Student: The target is a bacterial peroxiredoxin C-terminal domain-containing protein, and the binder is an antibody Fv.

Target: MALPKGKTVTLTGIVIPADWNDRQEVIVAALATADEKEYRICMTKKGKELLSALQREVEATGVLDQDEKGRNVITVRRYIVK

Starting design: VH: QVQLQESGPGLVKPSETLSLTCTVSGFSVTNQILHWVRQAPGKGLEWLGVILPGGLKYYNTPFTSRLTISVDTSKNQFSLKLSSVTAADTAVYYCARDDDEDHIHWGQGTLVTVSS VL: EIVLTQSPDFQSVTPKEKVTITCRASQSVVKVLHWYQQKPDQSPKLLIKHASTLESGIPSRFSGSGSGTDFTLTINSLEAEDAATYYCQQISQLPWTFGQGTKLEIK

Co-folded model of the target and the binder:
Amino acid sequence: MALPKGKTVTLTGIVIPADWNDRQEVIVAALATADEKEYRICMTKKGKELLSALQREVEATGVLDQDEKGRNVITVRRYIVK
Amino acid sequence: QVQLQESGPGLVKPSETLSLTCTVSGFSVTNQILHWVRQAPGKGLEWLGVILPGGLKYYNTPFTSRLTISVDTSKNQFSLKLSSVTAADTAVYYCARDDDEDHIHWGQGTLVTVSS
Amino acid sequence: EIVLTQSPDFQSVTPKEKVTITCRASQSVVKVLHWYQQKPDQSPKLLIKHASTLESGIPSRFSGSGSGTDFTLTINSLEAEDAATYYCQQISQLPWTFGQGTKLEIK
Repeated sequence: MALPKGKTVTLTGIVIPADWNDRQEVIVAALATADEKEYRICMTKKGKELLSALQREVEATGVLDQDEKGRNVITVRRYIVK
Repeated sequence: QVQLQESGPGLVKPSETLSLTCTVSGFSVTNQILHWVRQAPGKGLEWLGVILPGGLKYYNTPFTSRLTISVDTSKNQFSLKLSSVTAADTAVYYCARDDDEDHIHWGQGTLVTVSS
Repeated sequence: EIVLTQSPDFQSVTPKEKVTITCRASQSVVKVLHWYQQKPDQSPKLLIKHASTLESGIPSRFSGSGSGTDFTLTINSLEAEDAATYYCQQISQLPWTFGQGTKLEIK
């Protein structure tokens, strides 16, 4: 069941690493939800803040979209660290 | 209102360390997302690095061995040190704050010339 | 890293003409792309955020569109004060990257 593209959603999950640079620093985080889906987080201000919340459970509200590889992407507008 | 102002020496000798300070008003540097960006004369904009809440830092790949970004909360200042400079580091240096709703507040910029 | 390629590099324009500047990203930035105006000896000024949202205080002759990899900045009746260099910027991922710039001059 696909979530609506371009719509605001609220998702709860664990912040996990999604991408690394050549120095093995995490440069992209994702939200891993209980249904085993991953939502890559755009590195807007809120997304950059979530790089400091790795391994924490977060409730994030943002706009859902997909990249050209079909991966789920969320542009976070607000979040709560649990 | 939010303001950022860069300051530092305008002239730095090759092989020395370029040191700049961004003095801010209208917000505390504590737990902010603050960037350094530079622009060589007649050239485009080049992102140098960022400090995130909690002190996590990211540096652009060409600068990882030479760049240090820090905050001083007692002076409400955000700083840059770039070691081992060459003429290629001649640029206008900007500090910038990443704001809510992704508005970016830029400082006025300060020119640093690297010359013997 | 994401490379942004602007077109054209330079354009000489007449007042009241419509001007279009493009920015192409090497991979999707969704809509997380900003447009800046920069005049000589000034810091960049944010015009458009998130591809299409006009910043407060920016004249309505400026507009932006696009998503994914292809983005456009439009000036719908150029004024002399619009002579400047324009940059796109992606903030979808670190490092931030900027287009190479498009310089507009008045004929």

How do they fit together?

Tutor: All structures and binding effects here are computed, not measured. Numbering runs sequentially along each chain. Heavy-chain I33, L52 and L56 rest against a helical stretch bearing target K45, K48 and L51, while heavy-chain D98 and D100 form salt bridges with those lysines. The light chain covers target C42 to T44 and reaches the strand around D65.

Student: Does heavy-chain Y58S/D98Q with light-chain V30N weaken the interaction?

Tutor: Yes, greatly, by prediction. Originally, heavy-chain Y58 hydrogen-bonds to target V26's backbone, heavy-chain D98 pairs with target K48, and light-chain V30 touches target D65 and V73. The variant has no reliable pose, and no single replacement can be blamed.

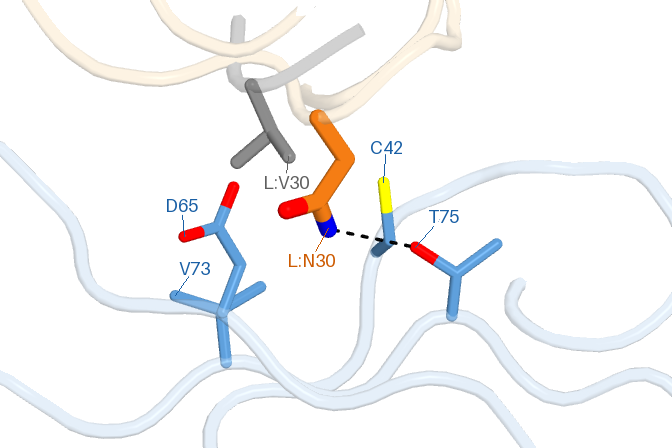
Light-chain V30N, old side chain gray and new orange, with target D65 and V73 in blue. These views use one predicted model apiece and draw its polar contacts as dashes; the text follows the consensus of the predictions, so the two can differ.

Student: How does heavy-chain D102L look for binding?

Tutor: Very poor; predicted binding deteriorates sharply. The aspartate touches target T44 and hydrogen-bonds to K45's backbone. Leucine's placement is uncertain, but its side chain cannot make that bond, a plausible cause.

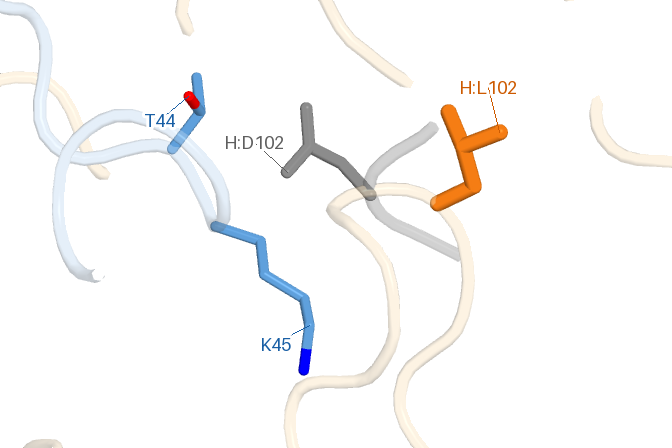
Heavy-chain D102L beside target T44 and K45.

Student: How would heavy-chain I33K/P53K/D100W change the interaction?

Tutor: It is expected to weaken it severely. The isoleucine lies against target K45 and K48, the proline's backbone bonds to target S52, and the aspartate pairs with target K45. No dependable pose emerges, though adding positive charge and removing an acid near lysines may cause repulsion.

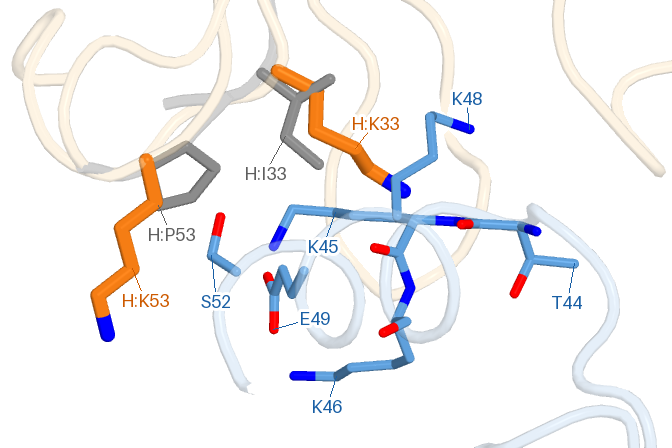
Heavy-chain I33K/P53K laid onto the earlier pose, near target K45, K48 and S52.

Student: Does light-chain L94Y weaken the interaction?

Tutor: Yes, the modelled interaction weakens. Leucine just grazes target I27, M43, K48 and L51. Tyrosine may be too bulky there, although its position is unresolved.

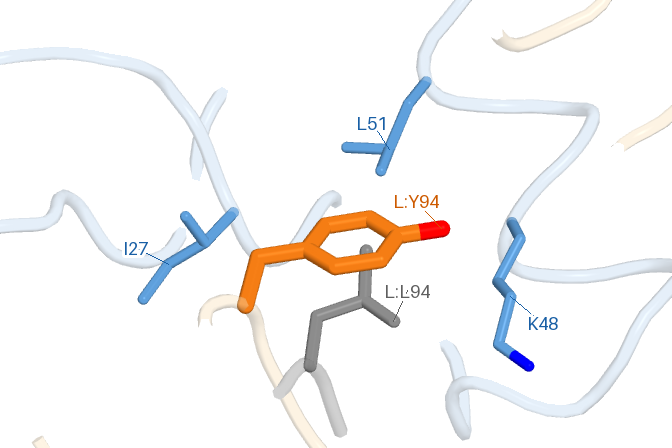
Light-chain L94Y near target I27, K48 and L51.

Student: How does light-chain L94W look?

Tutor: Poor; predicted binding declines. Tryptophan cannot be placed confidently either, but a second aromatic setback suggests limited room.

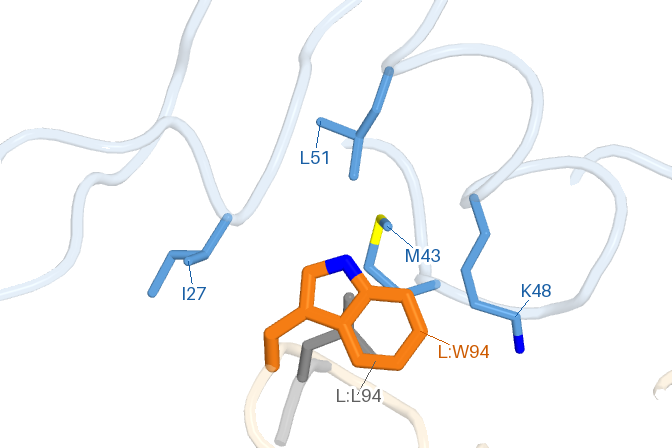
Light-chain L94W among target I27, M43, K48 and L51.

Student: How would light-chain S92Y change the interaction?

Tutor: It would strengthen it, by prediction, making this design the current lead. Tyrosine keeps serine's backbone hydrogen bond to target M43 and adds packing against C42, probably burying more surface.

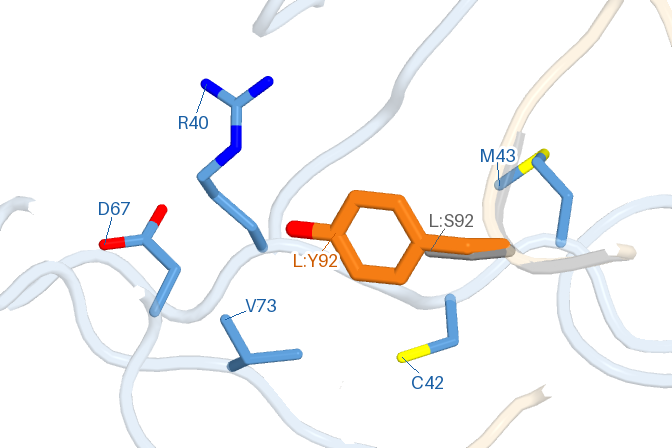
Light-chain S92Y with target R40, C42 and M43.

Student: Does adding heavy-chain D98Y weaken the current lead's interaction?

Tutor: Yes, the computed loss is large. Aspartate lies against target K45 and forms a salt bridge with K48. Wherever tyrosine settles, which is unclear, it cannot supply that charge pairing.

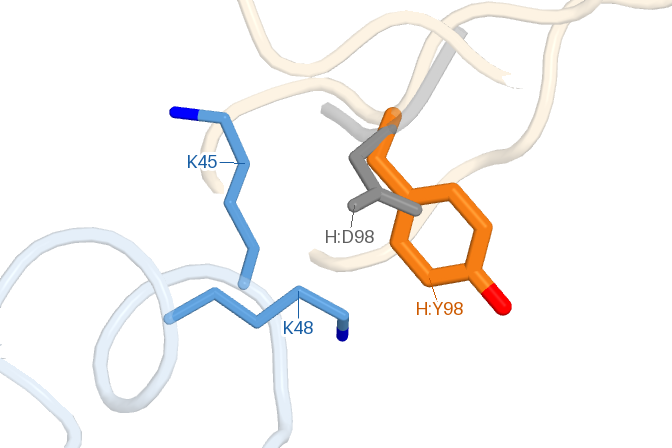
Heavy-chain D98Y beside target K45 and K48.

Student: How does light-chain Y92I look for binding?

Tutor: Very poor; modelled binding falls steeply. Isoleucine retains the contacts with target C42 and M43, while light-chain S28 loses its backbone bond to target E68. Merely touching C42 seems insufficient; the ring may matter, but the contacts hardly explain so large a drop.

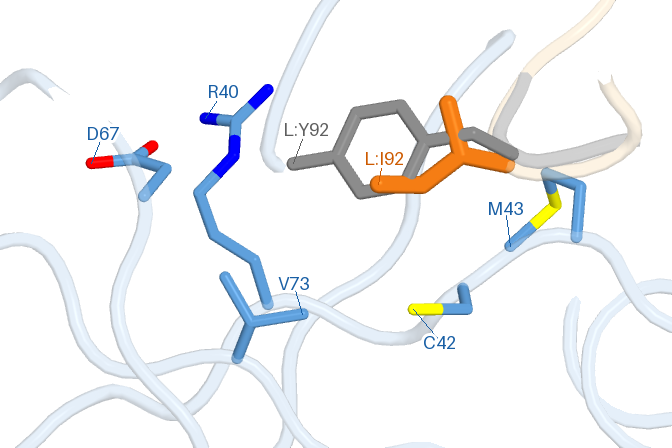
Light-chain Y92I with target C42, M43 and V73.

Student: How would heavy-chain L52Y change the interaction?

Tutor: It is predicted to weaken it greatly. Leucine nestles against target K48 and L51. The variant yields no trustworthy pose; perhaps the ring crowds the helix.

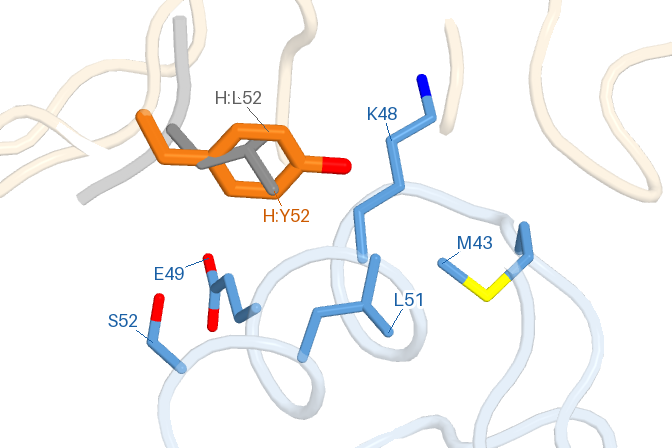
Heavy-chain L52Y near target K48 and L51.

Student: Does light-chain H50Y weaken the interaction?

Tutor: Yes, severely, in the prediction. Histidine only brushes target T44 and T75. Tyrosine presses against T44, and light-chain I91 gains a backbone bond to target M43. However, heavy-chain D102 loses contact with target T44, and light-chain S28 its bond to target E68. The new contacts may displace more useful ones.

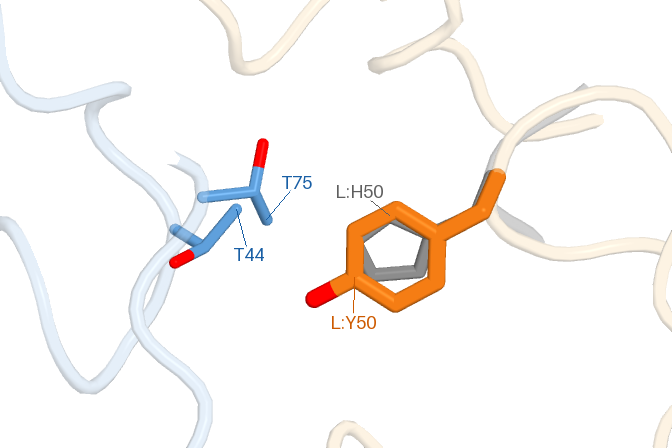
Light-chain H50Y beside target T44 and T75.

Student: How does heavy-chain G54K with light-chain I91L/W96L look?

Tutor: Very promising: predicted binding improves greatly, and all three join light-chain Y92 in the current lead. Where glycine has no steady contact, lysine hydrogen-bonds to target S52's backbone, despite the positive target R56 nearby. Light-chain position 91 trades packing against target T44 for a backbone bond to M43, while position 96 still only skims target M43 and K48. Elsewhere, heavy-chain H35 now meets target K48, and light-chain V30 and Y92 meet target V73. The interface may seat more closely, but the credit cannot be divided.

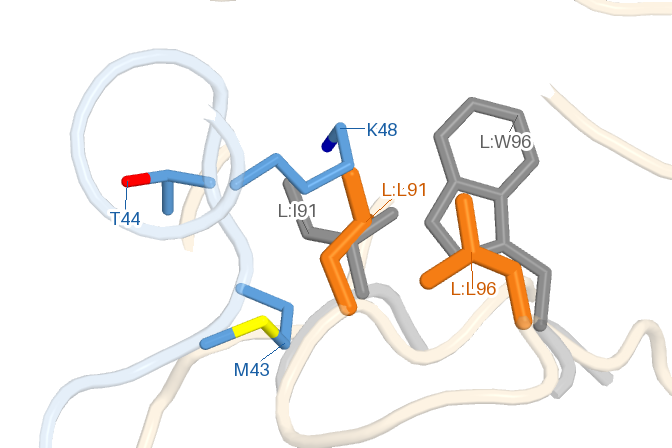
Light-chain I91L/W96L with target M43, T44 and K48.

Student: How would light-chain L94N change that interaction?

Tutor: It would weaken it greatly, by computation. In the current lead, leucine rests against target I27 and M43. Asparagine does too, and light-chain L96 gains contact with target K48, so the likely cost is burying a polar amide against nonpolar side chains.

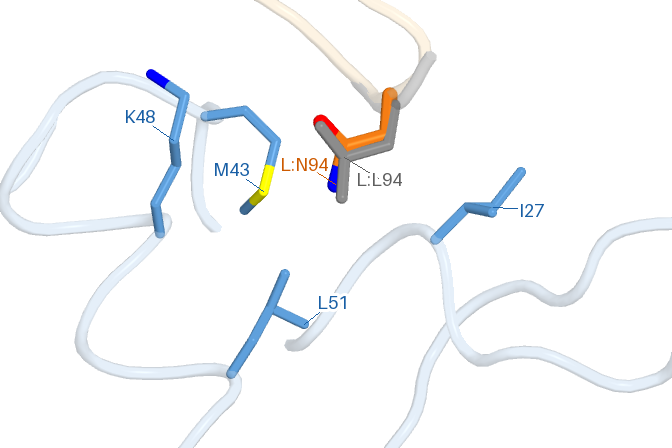
Light-chain L94N near target I27 and M43.

Student: Does heavy-chain L56Y/Y58F with light-chain L96K weaken the interaction?

Tutor: Yes, predicted binding weakens. Heavy-chain position 56 loosens its hold on target L51. Phenylalanine, lacking the hydroxyl, loses the bond to target V26 and lies against E25 and I27. The new lysine sits near target K48, which loses contact with heavy-chain H35. Any of these could outweigh the hydrogen bonds gained to target R23 and I27.

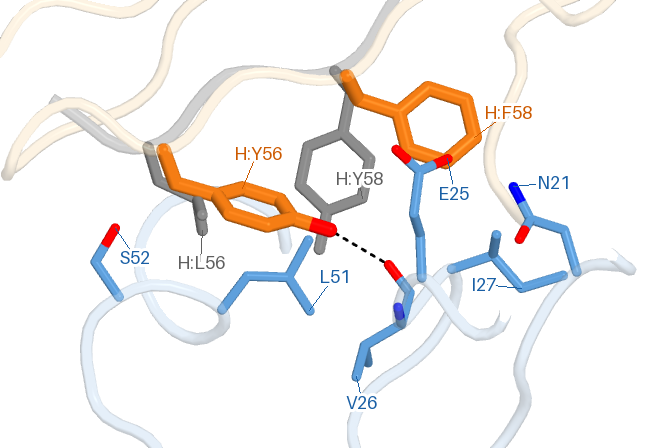
Heavy-chain L56Y/Y58F with target E25, V26, I27 and L51.

Student: How does light-chain Q93W look for binding?

Tutor: Poor; modelled binding deteriorates. Glutamine scarcely reaches target V28 and M43, whereas tryptophan leans on V28 and R40. Light-chain V30 loses target V73, however, so the added bulk may shift its neighbours.

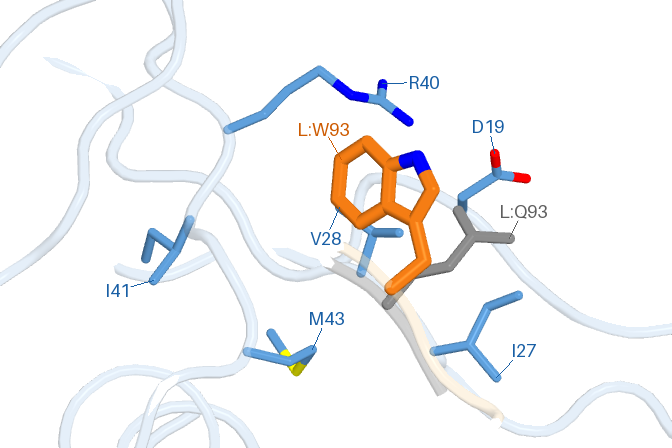
Light-chain Q93W near target V28 and R40.

Student: How would heavy-chain K54L/L56T/Y58R change the interaction?

Tutor: It is expected to weaken it drastically, and the binder adopts another pose. These positions leave target S52, L51 and V26. Leucine instead meets target D65, D67 and V73, threonine bonds to D65, and arginine lies against the like-charged target K5. Together, the replaced residues probably help orient the binder.

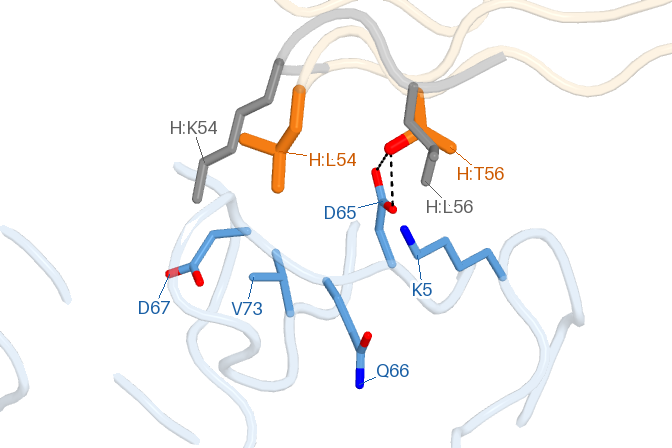
Heavy-chain K54L/L56T near target D65, D67 and V73, with the old binder laid onto the new pose.

Student: Does light-chain L94W weaken the interaction in the current lead?

Tutor: Yes, the predicted loss is large. Tryptophan extends beyond leucine's partners, target I27 and M43, to K48 and L51. Light-chain Y92 gains a bond to target R40 but loses its backbone bond to M43, and heavy-chain H35 parts from target K48. The ring seems to wedge neighbouring contacts apart.

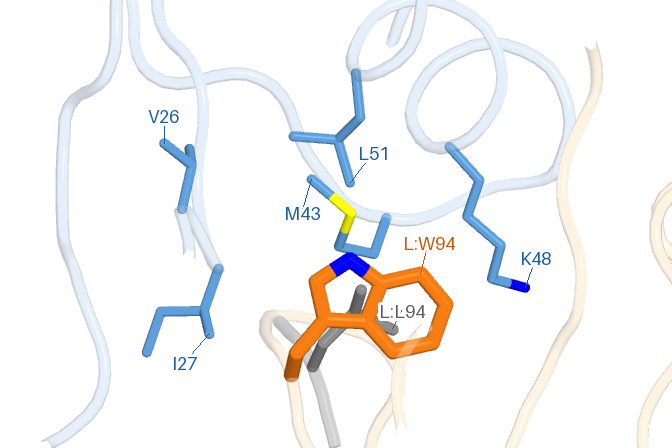
Light-chain L94W with target I27, M43, K48 and L51.

Student: How does light-chain V32A look?

Tutor: Promising: predicted binding improves, and this becomes the current lead. Alanine still touches target C42. Light-chain L91 gains packing against target T44, light-chain Y92 a bond to target R40, and light-chain L94 a backbone bond to target I27. Heavy-chain D100 loses a salt bridge to target K46 but escapes the like-charged target E49, and heavy-chain D102 leaves target T44. The smaller side chain may let the light chain settle closer.

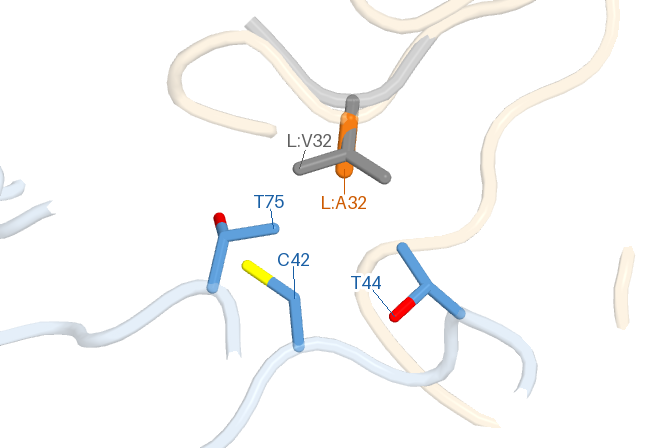
Light-chain V32A beside target C42 and T44.

Student: Which design ranks highest overall?

Tutor: The one carrying heavy-chain G54K and light-chain V32A/I91L/S92Y/W96L. Its predicted binding is far better than the starting design's, and its interface is confidently modelled.

Final design: VH: QVQLQESGPGLVKPSETLSLTCTVSGFSVTNQILHWVRQAPGKGLEWLGVILPKGLKYYNTPFTSRLTISVDTSKNQFSLKLSSVTAADTAVYYCARDDDEDHIHWGQGTLVTVSS VL: EIVLTQSPDFQSVTPKEKVTITCRASQSVVKALHWYQQKPDQSPKLLIKHASTLESGIPSRFSGSGSGTDFTLTINSLEAEDAATYYCQQLYQLPLTFGQGTKLEIK

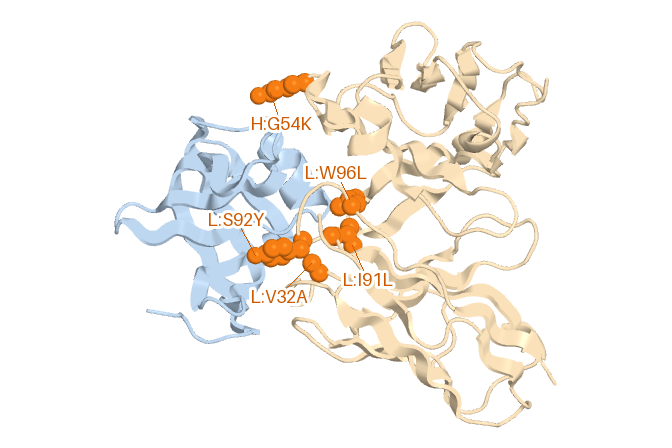
The final complex, target pale blue and binder pale orange, with side chains that differ from the start as orange spheres.

Student: What does this target want from a binder?

Tutor: Around target K45 and K48, the predictions favor acids: heavy-chain D98 for a salt bridge and D102 for a bond to the backbone. Heavy-chain D100 also pairs there, though its contribution is never isolated. They favor leucine at heavy-chain 52 against target K48 and L51, with heavy-chain K54, L56 and Y58 supported only by combined replacements.

On the light chain, they favor backbone bonds from L91 and Y92 to target M43, with that tyrosine and a small A32 against target C42. Light-chain 94 does best with a medium, nonpolar leucine against target I27 and M43.

They disfavor a polar amide at light-chain 94 and, less certainly, positive charge near target K48. They also disfavor larger aromatics at heavy-chain 52 and 98 or light-chain 50, 93 and 94: even where such rings add contacts, others nearby are lost.